# Mutating a minibinder against an HTH marR-type domain-containing protein from Actinomycetes

Target sequence: MTSEHDVPADVLERFGFYARETSTLTILFHSRVAEQMGLSPTDEKCLDLAMRADEPITAGKIAELSGLSTGAVTGVIDRLEKAGYVRRVRDPHDRRKVLVEVTVAEERFGHLFVGAQQTLQEVLAQFTPAEWAVLERYNKTVIDVFRRRVIDG

Starting binder sequence: SEAKRQFELYFLTPSGAKAILELYQLAKGNPEDKEISKALFEEYMDAIRDGDIPALKRVIRKTEAEIERLQ

The predicted pose of the binder on its target:
Amino acid sequence: MTSEHDVPADVLERFGFYARETSTLTILFHSRVAEQMGLSPTDEKCLDLAMRADEPITAGKIAELSGLSTGAVTGVIDRLEKAGYVRRVRDPHDRRKVLVEVTVAEERFGHLFVGAQQTLQEVLAQFTPAEWAVLERYNKTVIDVFRRRVIDG
Amino acid sequence: SEAKRQFELYFLTPSGAKAILELYQLAKGNPEDKEISKALFEEYMDAIRDGDIPALKRVIRKTEAEIERLQ
């Protein structure tokens, strides 16, 4: 649906400010979650490569994809395993191969995202159900318009 | 589990977005490559909207393959 309402400049300016401030706070919130995970950029890169894989992969493959030495990757995997993000498993068809499998235990990692849900609950609870309908329409409209604009300009 | 799903969404979303933007930069000089990049962006956004982890992993892998093809 195309809106034909004129938007006063002050309304446009205020909503632009809200969007910028919210985006900044979202970035800062993500930084806090990353700090809680305790991962260096190198650790994060290797975990990402293991997670993207269709199936568990070898440390050698992680070294190849990351550009890190085998020794560096071994150290990263040791840290990730100790922190509970991965585990080493033997390839059942080739015991010489050690595979890296991503693990996420709910009791260990579920808490990382509780704060985000509590924050959203705290915000939405301050509005009426009728207001939720308007807020939902606003947010969906923002997503739809920005999605078109990111690629098409 | 729900915790695993939320963790994977959180972790893969930023790296996926980075891959999508990298492909866009590589593809913007060629109309056919731009269309491929746009299609992958739409697929990525659909996966995020749906919280569909297998779809998210697939589109990230496709995007990385296109990046490699264009380099």

All structures and binding outcomes described here come from computation, not measurement.

## Step 1: Gln6 to Glu, Glu42 to Gln, Met45 to Leu

Predicted binding is weaker with these mutations, so the starting design stays. In the binder's second helix, Gln42 lacks the charge that let Glu42 form a salt bridge with target Arg147, and a backbone hydrogen bond goes too. Leu45 still meets that arginine, but binder Phe41 loses its packing against target Arg147 and Ile151. In the first helix, Glu6 only grazes target Phe113. Any of these losses could contribute.

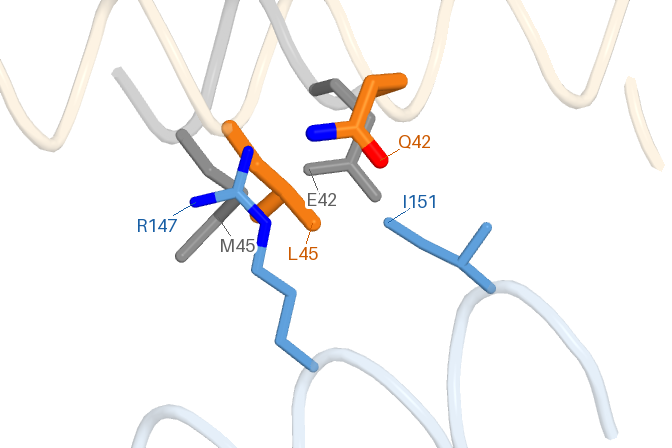
Glu42 to Gln and Met45 to Leu near target Arg147 and Ile151, with old side chains gray, new ones orange and target residues blue. In every panel, a dashed line is a polar contact in that particular model; some don't hold up in repeat predictions, and the text doesn't count them.

## Step 2: Glu8 to Met, Phe11 to Met

This first-helix pair is predicted to be tolerated, with no clear gain, and is not kept. Met8 lies against target Met51, as Glu8 did. Met11 keeps the phenylalanine's contacts with target Met37, Leu47 and Met51 but gives up Glu44 and Asp48. A flexible hydrophobic chain seems able to replace the ring.

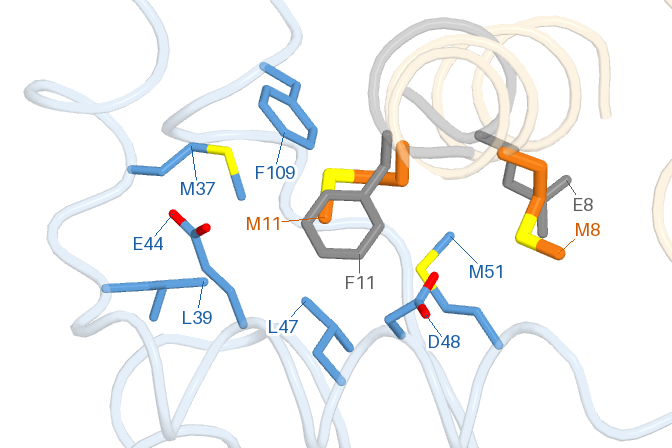
Phe11 to Met and Glu8 to Met, with target Met37, Leu47 and Met51.

## Step 3: Ala3 to Gln, Lys4 to Phe, Glu42 to Asp

The calculation is indifferent to these mutations, and the starting design remains. Gln3 meets target Phe109 instead of Glu106, Phe4 covers target Val102 as well as Val104, and Asp42 preserves the salt bridge to target Arg147. Perhaps offsetting the added packing, binder Phe7 leaves target Tyr85 and binder Tyr10 loses its hydrogen bond to the backbone of target His30.

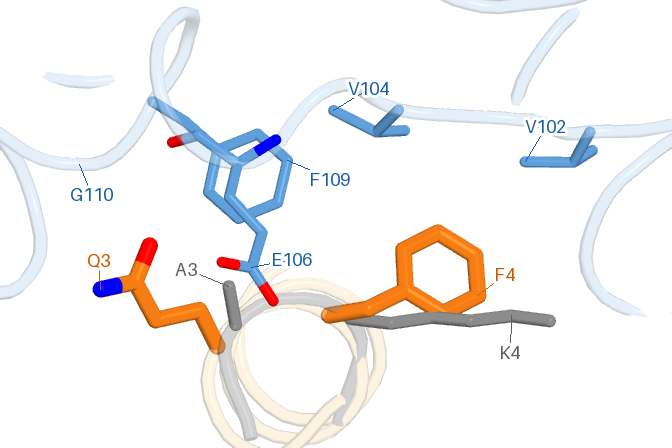
Lys4 to Phe and Ala3 to Gln, with target Val102, Val104, Glu106 and Phe109.

## Step 4: Phe11 to Leu, Lys38 to Tyr, Met45 to Pro

The combination is predicted to be severely damaging and is dropped. No reliable bound arrangement emerges, so explanations rest on the old contacts. Leucine may fill the Phe11 site poorly, tyrosine cannot reproduce Lys38's salt bridge to target Asp152, and proline may distort the second helix where Met45 met target Arg147.

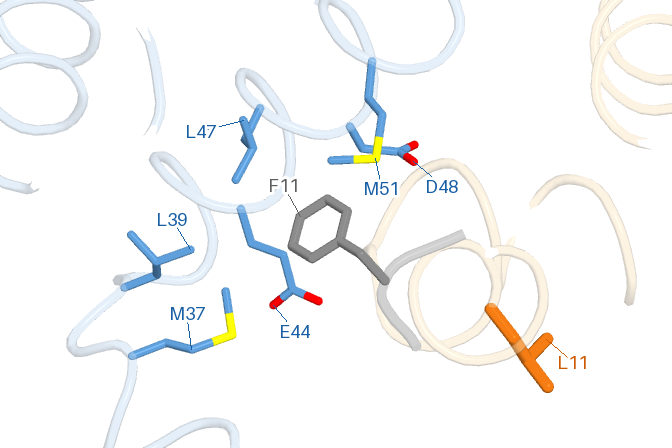
Phe11 to Leu, overlaid on the earlier design's pose, with target Met37, Leu47 and Met51.

## Step 5: Phe11 to Asn, Glu42 to Trp, Lys57 to Val

These mutations are strongly disfavored by the calculation and discarded, with the binder's placement left uncertain. Asn11 puts a short polar group where a ring lay among hydrophobic target side chains, and Trp42 cannot form a salt bridge with target Arg147. Both are plausible costs, while Lys57 had only brushed target Met51.

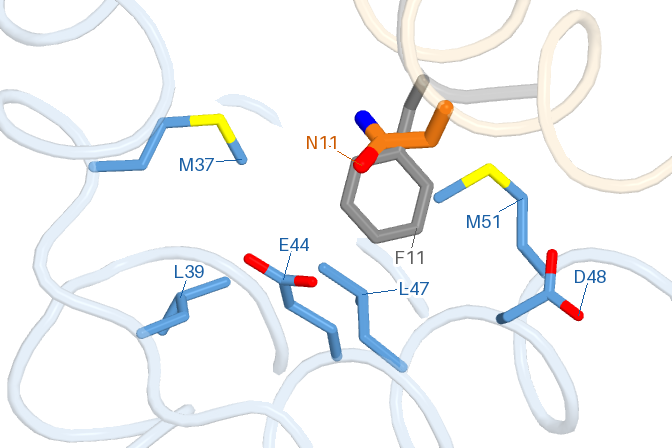
Phe11 to Asn, with target Met37, Glu44, Leu47, Asp48 and Met51.

## Step 6: Tyr10 to Phe, Glu64 to Asp

Predicted binding is stronger, and this becomes the best design so far. Phe10 stays against target His30 and Val33 but loses the tyrosine's hydrogen bond and its contact with target Phe113. In the third helix, the shorter Asp64 keeps the salt bridge to target Arg52 without packing against it. These contacts do not explain the gain.

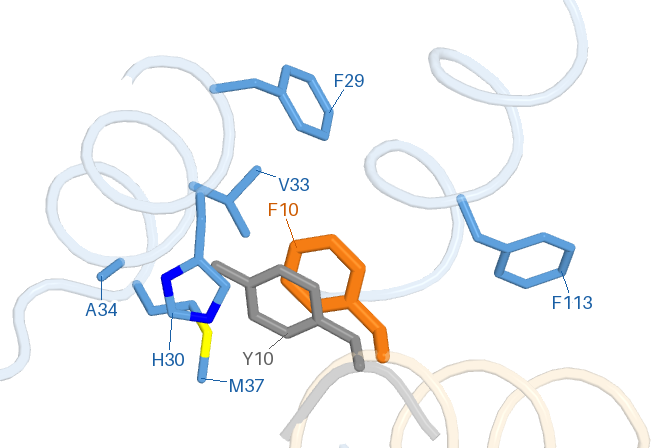
Tyr10 to Phe, with target His30, Val33 and Phe113.

## Step 7: Phe7 to Tyr, Asp46 to Ile

The pair is predicted to impair binding and is set aside. Tyr7 retains most of the ring's contacts but loses target Tyr85, and its hydroxyl may suit these greasy surroundings poorly. Ile46 gives up the salt bridge to target Arg147 and finds no lasting partner. Binder Glu42 also loses its backbone hydrogen bond to that arginine.

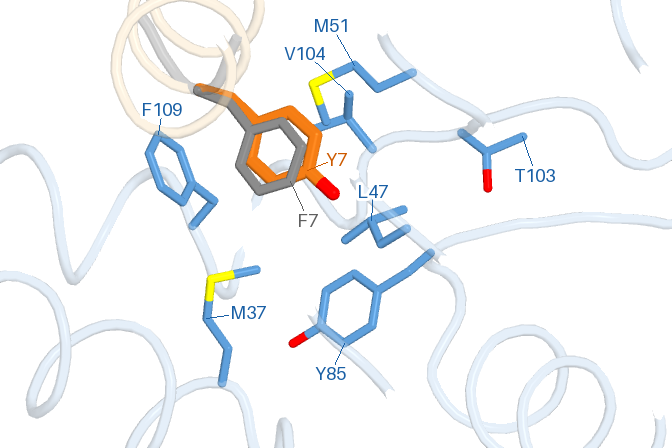
Phe7 to Tyr, with target Met37, Met51, Tyr85, Val104 and Phe109.

## Step 8: Glu42 to Trp, Met45 to Gln, Lys57 to Trp

Predicted binding is far weaker, with no dependable model of the complex, and the step 6 design stands. The mutations remove an acid and a hydrophobic chain from around target Arg147, which may undermine the second helix's hold. Trp57 also adds bulk where the lysine rested on target Met51.

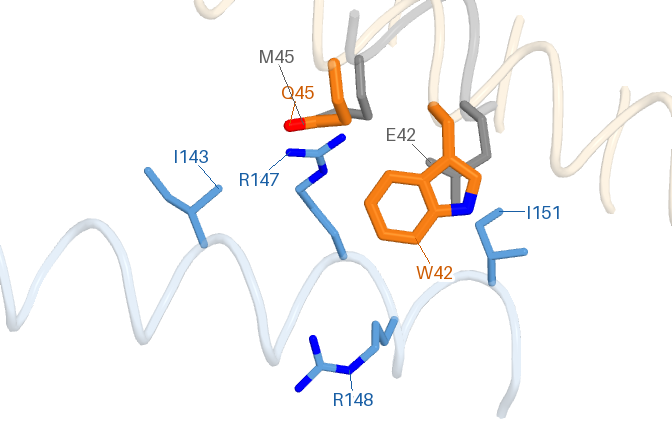
Glu42 to Trp and Met45 to Gln, with target Arg147 and Ile151.

## Step 9: Ala3 to Met, Lys57 to Ile, Asp64 to Gln

Predicted binding is essentially unchanged, so nothing is carried forward. Met3 reaches across target Glu106, Phe109, Gly110 and Phe113, where alanine made only glancing contact. Ile57 shifts from target Met51 to Arg52, while neutral Gln64 loses the salt bridge to Arg52. The new packing and lost charge pairing may cancel.

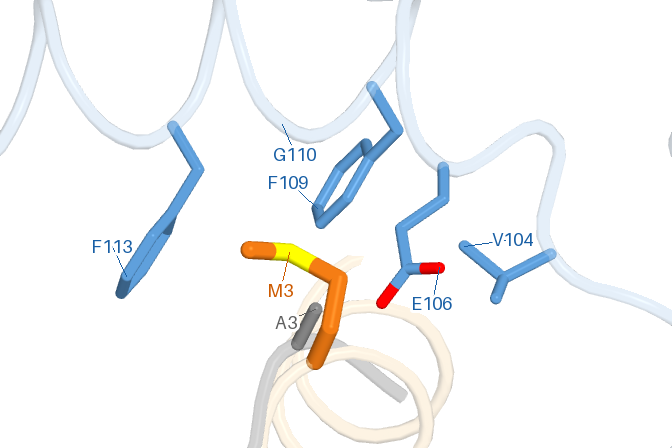
Ala3 to Met, with target Glu106, Phe109, Gly110 and Phe113.

## Step 10: Phe41 to Ala, Asp46 to Arg

The calculation disfavors this pair, which is not kept. Phe41 spanned target Arg147, Val150 and Ile151, whereas alanine reaches only Ile151. Arg46 replaces a salt-bridging acid with a charge like that of target Arg147, and binder Glu42 loses its bridge too. Both shape and charge appear less suited to this patch.

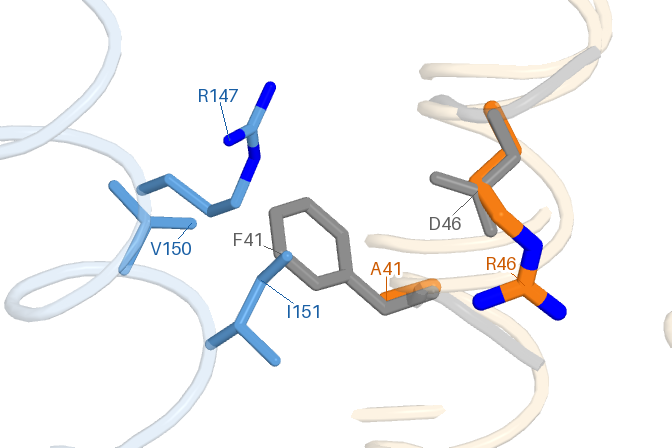
Phe41 to Ala and Asp46 to Arg, with target Arg147, Val150 and Ile151.

## Step 11: Phe11 to Tyr, Gly16 to Phe, Arg61 to Trp

These mutations are predicted to impair binding severely and are abandoned. Without a trustworthy bound structure, crowding is only a guess. Tyr11 adds a hydroxyl to the ring beside target Leu47 and Met51, and Phe16 adds bulk near target Arg52. Trp61 replaces an arginine that hydrogen-bonded to the backbone of that same target residue.

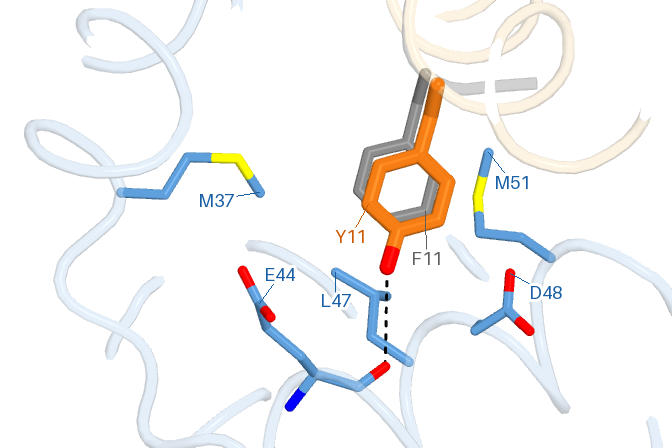
Phe11 to Tyr, with target Glu44, Leu47, Asp48 and Met51.

## Step 12: Gln6 to Met, Glu8 to Met, Ser15 to Glu

The set is predicted to be damaging, leaving the best design so far unchanged. Met6 and Met8 keep their predecessors' contacts with target Phe113 and Met51, respectively. Glu15 gains a salt bridge to target Arg52 but puts a negative charge beside target Asp48, to which serine hydrogen-bonded. That repulsion is a likely cost, though it is not tested alone.

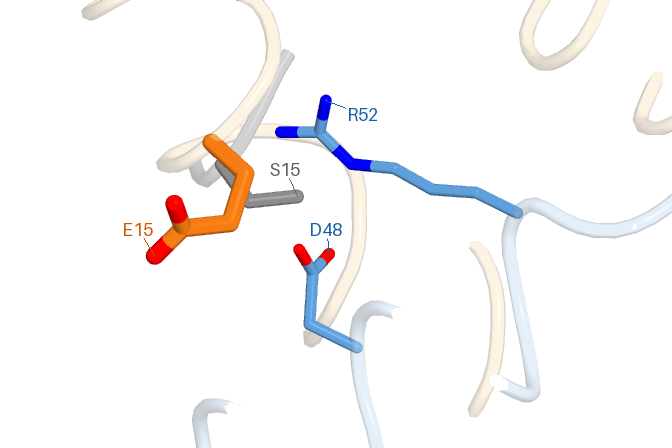
Ser15 to Glu, with target Asp48 and Arg52.

## Step 13: Gln6 to Glu, Phe11 to Leu, Leu12 to Asn

Much weaker binding is predicted, no convincing complex forms, and the variant is dropped. All three residues contacted the target from the first helix. Gln6 met target Phe113, while Phe11 and Leu12 both rested on target Met51. Shrinking one of those hydrophobic side chains and making the other polar may leave too little to anchor the helix.

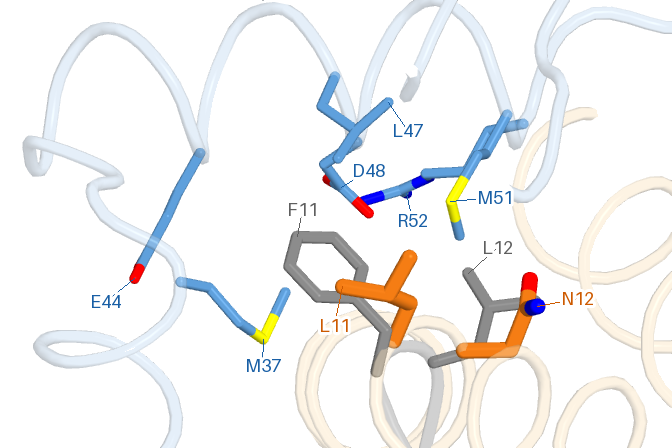
Phe11 to Leu and Leu12 to Asn, with target Leu47, Met51 and Arg52.

## Step 14: Phe41 to Trp, Met45 to Val, Asp64 to Asn

The calculation heavily disfavors this variant and cannot place it with confidence, so it is discarded. Trp41 may be too large for the site beside target Val150 and Ile151. Val45 is shorter than the methionine that reached target Arg147 and less suited to a helix, and Asn64 lacks the charge that paired with target Arg52.

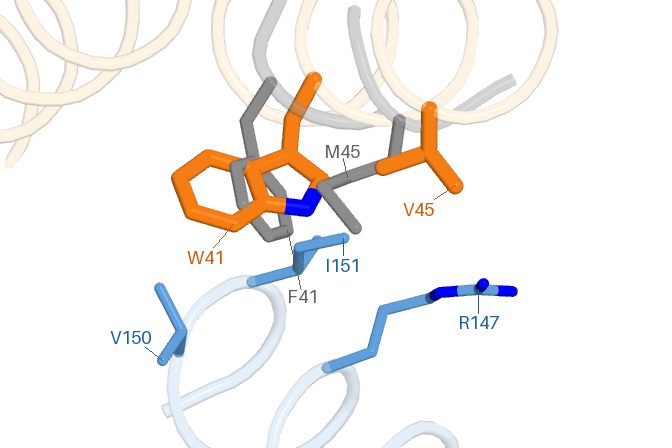
Phe41 to Trp and Met45 to Val, with target Arg147, Val150 and Ile151.

## Step 15: Lys4 to Arg, Phe7 to Leu, Phe11 to Met

Together these mutations are predicted to improve binding, and they join the best design so far. Arg4 keeps the contact with target Val104, adds packing on Val102 and hydrogen-bonds to its backbone. Leu7 retains most of the ring's partners, exchanging target Phe109 for Phe113, while Met11 trades target Asp48 for Met37. Binder Phe10 now reaches target Ala34 and Met37. The slimmer side chains may let the helix settle better, though no single mutation can be credited.

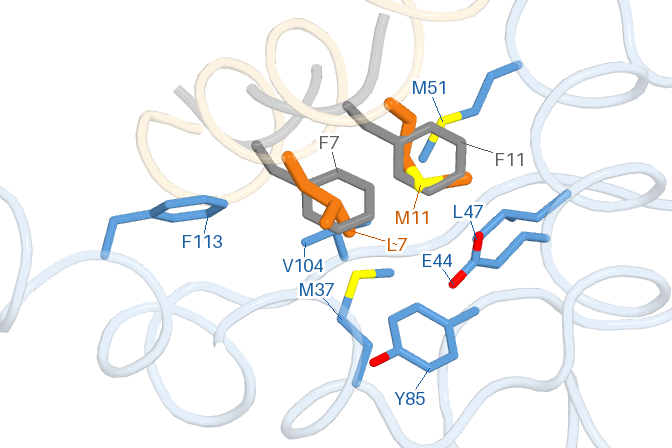
Phe7 to Leu and Phe11 to Met, with target Met37, Leu47, Met51, Val104 and Phe113.

## Step 16: Glu2 to Ile, Glu8 to Met

Predicted binding weakens, and the step 15 design is retained. Ile2 only skims target Glu106, and Met8 rests on target Met51, much as the glutamates did. Binder Arg4 loses its packing on target Val102, but the contacts offer no clear explanation.

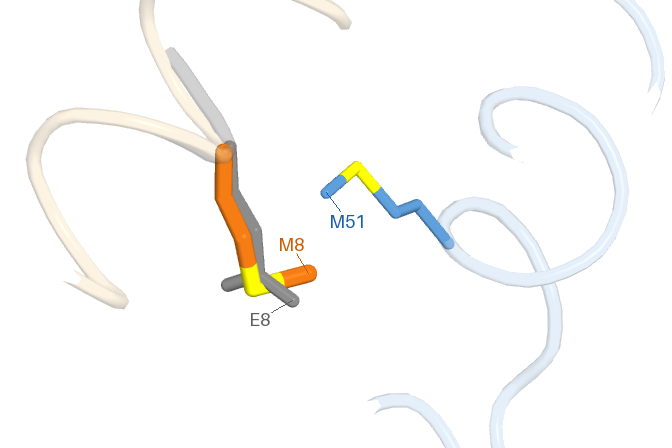
Glu8 to Met, with target Met51.

## Step 17: Arg4 to Lys, Glu8 to Met, Ser37 to Trp

These mutations are predicted to be tolerated without a clear benefit and are not adopted. Lys4 makes the same contacts as arginine, including the hydrogen bond to the backbone of target Val102, and Met8 stays on target Met51. Trp37 reaches target Val150 and Ile151, where serine had no stable contact, yet this brings no net gain here.

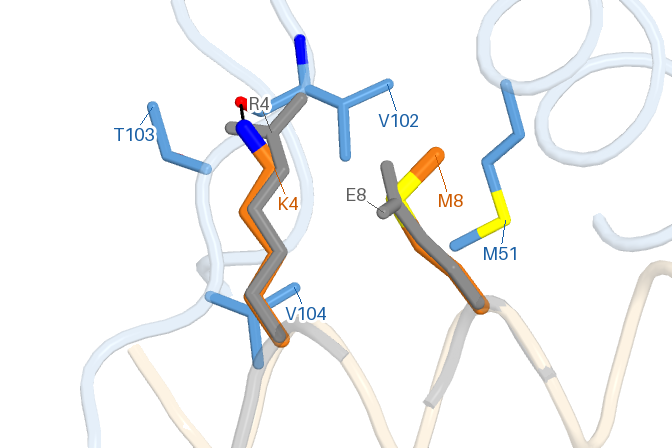
Arg4 to Lys and Glu8 to Met, with target Met51, Val102 and Val104.

## Step 18: Glu2 to Ile, Leu21 to Glu, Ser37 to Trp

This combination is predicted to be advantageous and becomes the best design so far. Trp37 again covers target Val150 and Ile151, the backbone of Ile2 hydrogen-bonds to target Glu106, and binder Ala3 gains packing on target Phe109. Binder position 21 has no persistent target contact before or after. Ile2 and Trp37 each appeared earlier without a gain, so the benefit may depend on the combination, on Glu21 or on keeping Glu8.

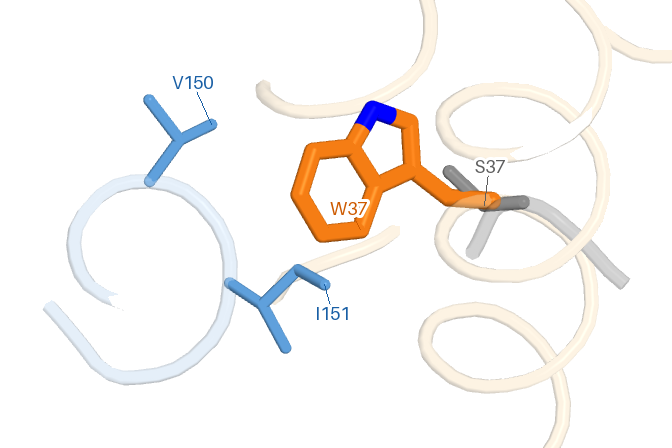
Ser37 to Trp, with target Val150 and Ile151.

## Step 19: Ser15 to Gln, Phe41 to Ile

Predicted binding is much weaker, and the pair is rejected. Ser15 hydrogen-bonded to target Asp48 and Arg52, whereas the longer glutamine hardly meets either. Ile41 keeps target Ile151 but loses Arg147 and Val150. Loosening both helices at once may explain the size of the drop.

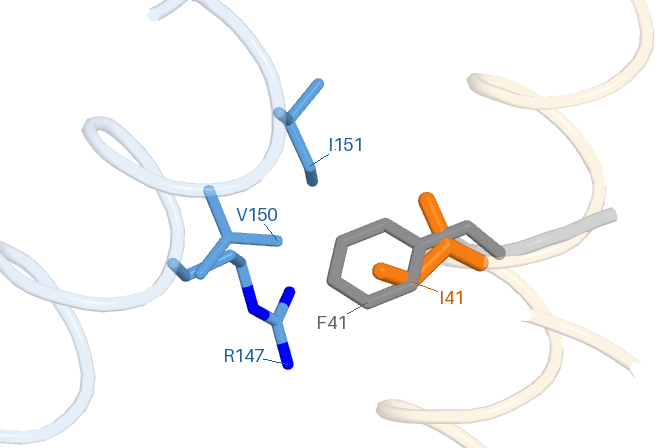
Phe41 to Ile, with target Arg147, Val150 and Ile151.

## The final design

The best design overall comes from step 18 and carries the mutations of steps 6, 15 and 18. Its predicted binding is far stronger than that of the starting design, and its interface is modelled with confidence.

Final binder sequence: SIARRQLELFMLTPSGAKAIEELYQLAKGNPEDKEIWKALFEEYMDAIRDGDIPALKRVIRKTDAEIERLQ

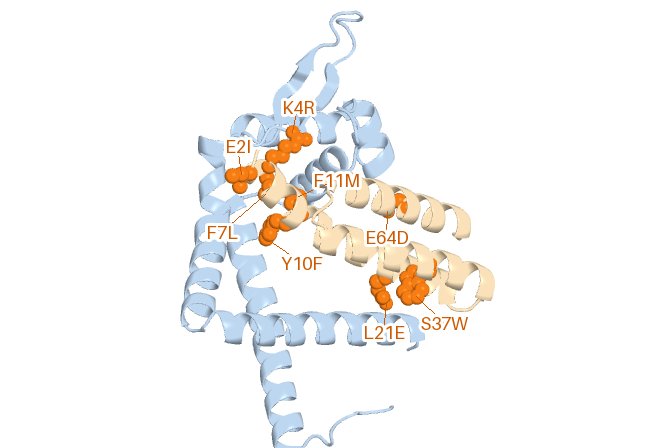
The final complex, with the target pale blue, the binder pale orange and side chains that differ from the start as orange spheres.

## What this target wants from a binder

Every step changes several residues, so preferences at single positions are inferences. On the binder's first helix, the predictions favor hydrophobic side chains over the target surface formed by Val33, Met37, Leu47, Met51, Val104 and Phe113. Binder Leu7, Phe10 and Met11 are the preferred set. Phenylalanine also serves at position 11, whereas every variant with leucine, asparagine or tyrosine there fares much worse. Binder Arg4 or Lys4 can reach the backbone of target Val102, and the small, neutral Ser15 suits target Asp48 and Arg52.

On the second helix, the predictions favor binder Phe41 against target Arg147, Val150 and Ile151, with Trp37 as a possible extension and Met45 alongside. Acids at binder positions 42 and 46 complement target Arg147. On the third helix, binder Arg61 pairs with target Asp54 and binder Asp64 with target Arg52.

The predictions argue against replacing binder Phe41 or Met45, removing the acids near target Arg147, or placing a negative charge beside target Asp48. Methionine at binder position 8 never features in an improvement, and extra hydrophobic contact does not by itself guarantee stronger predicted binding.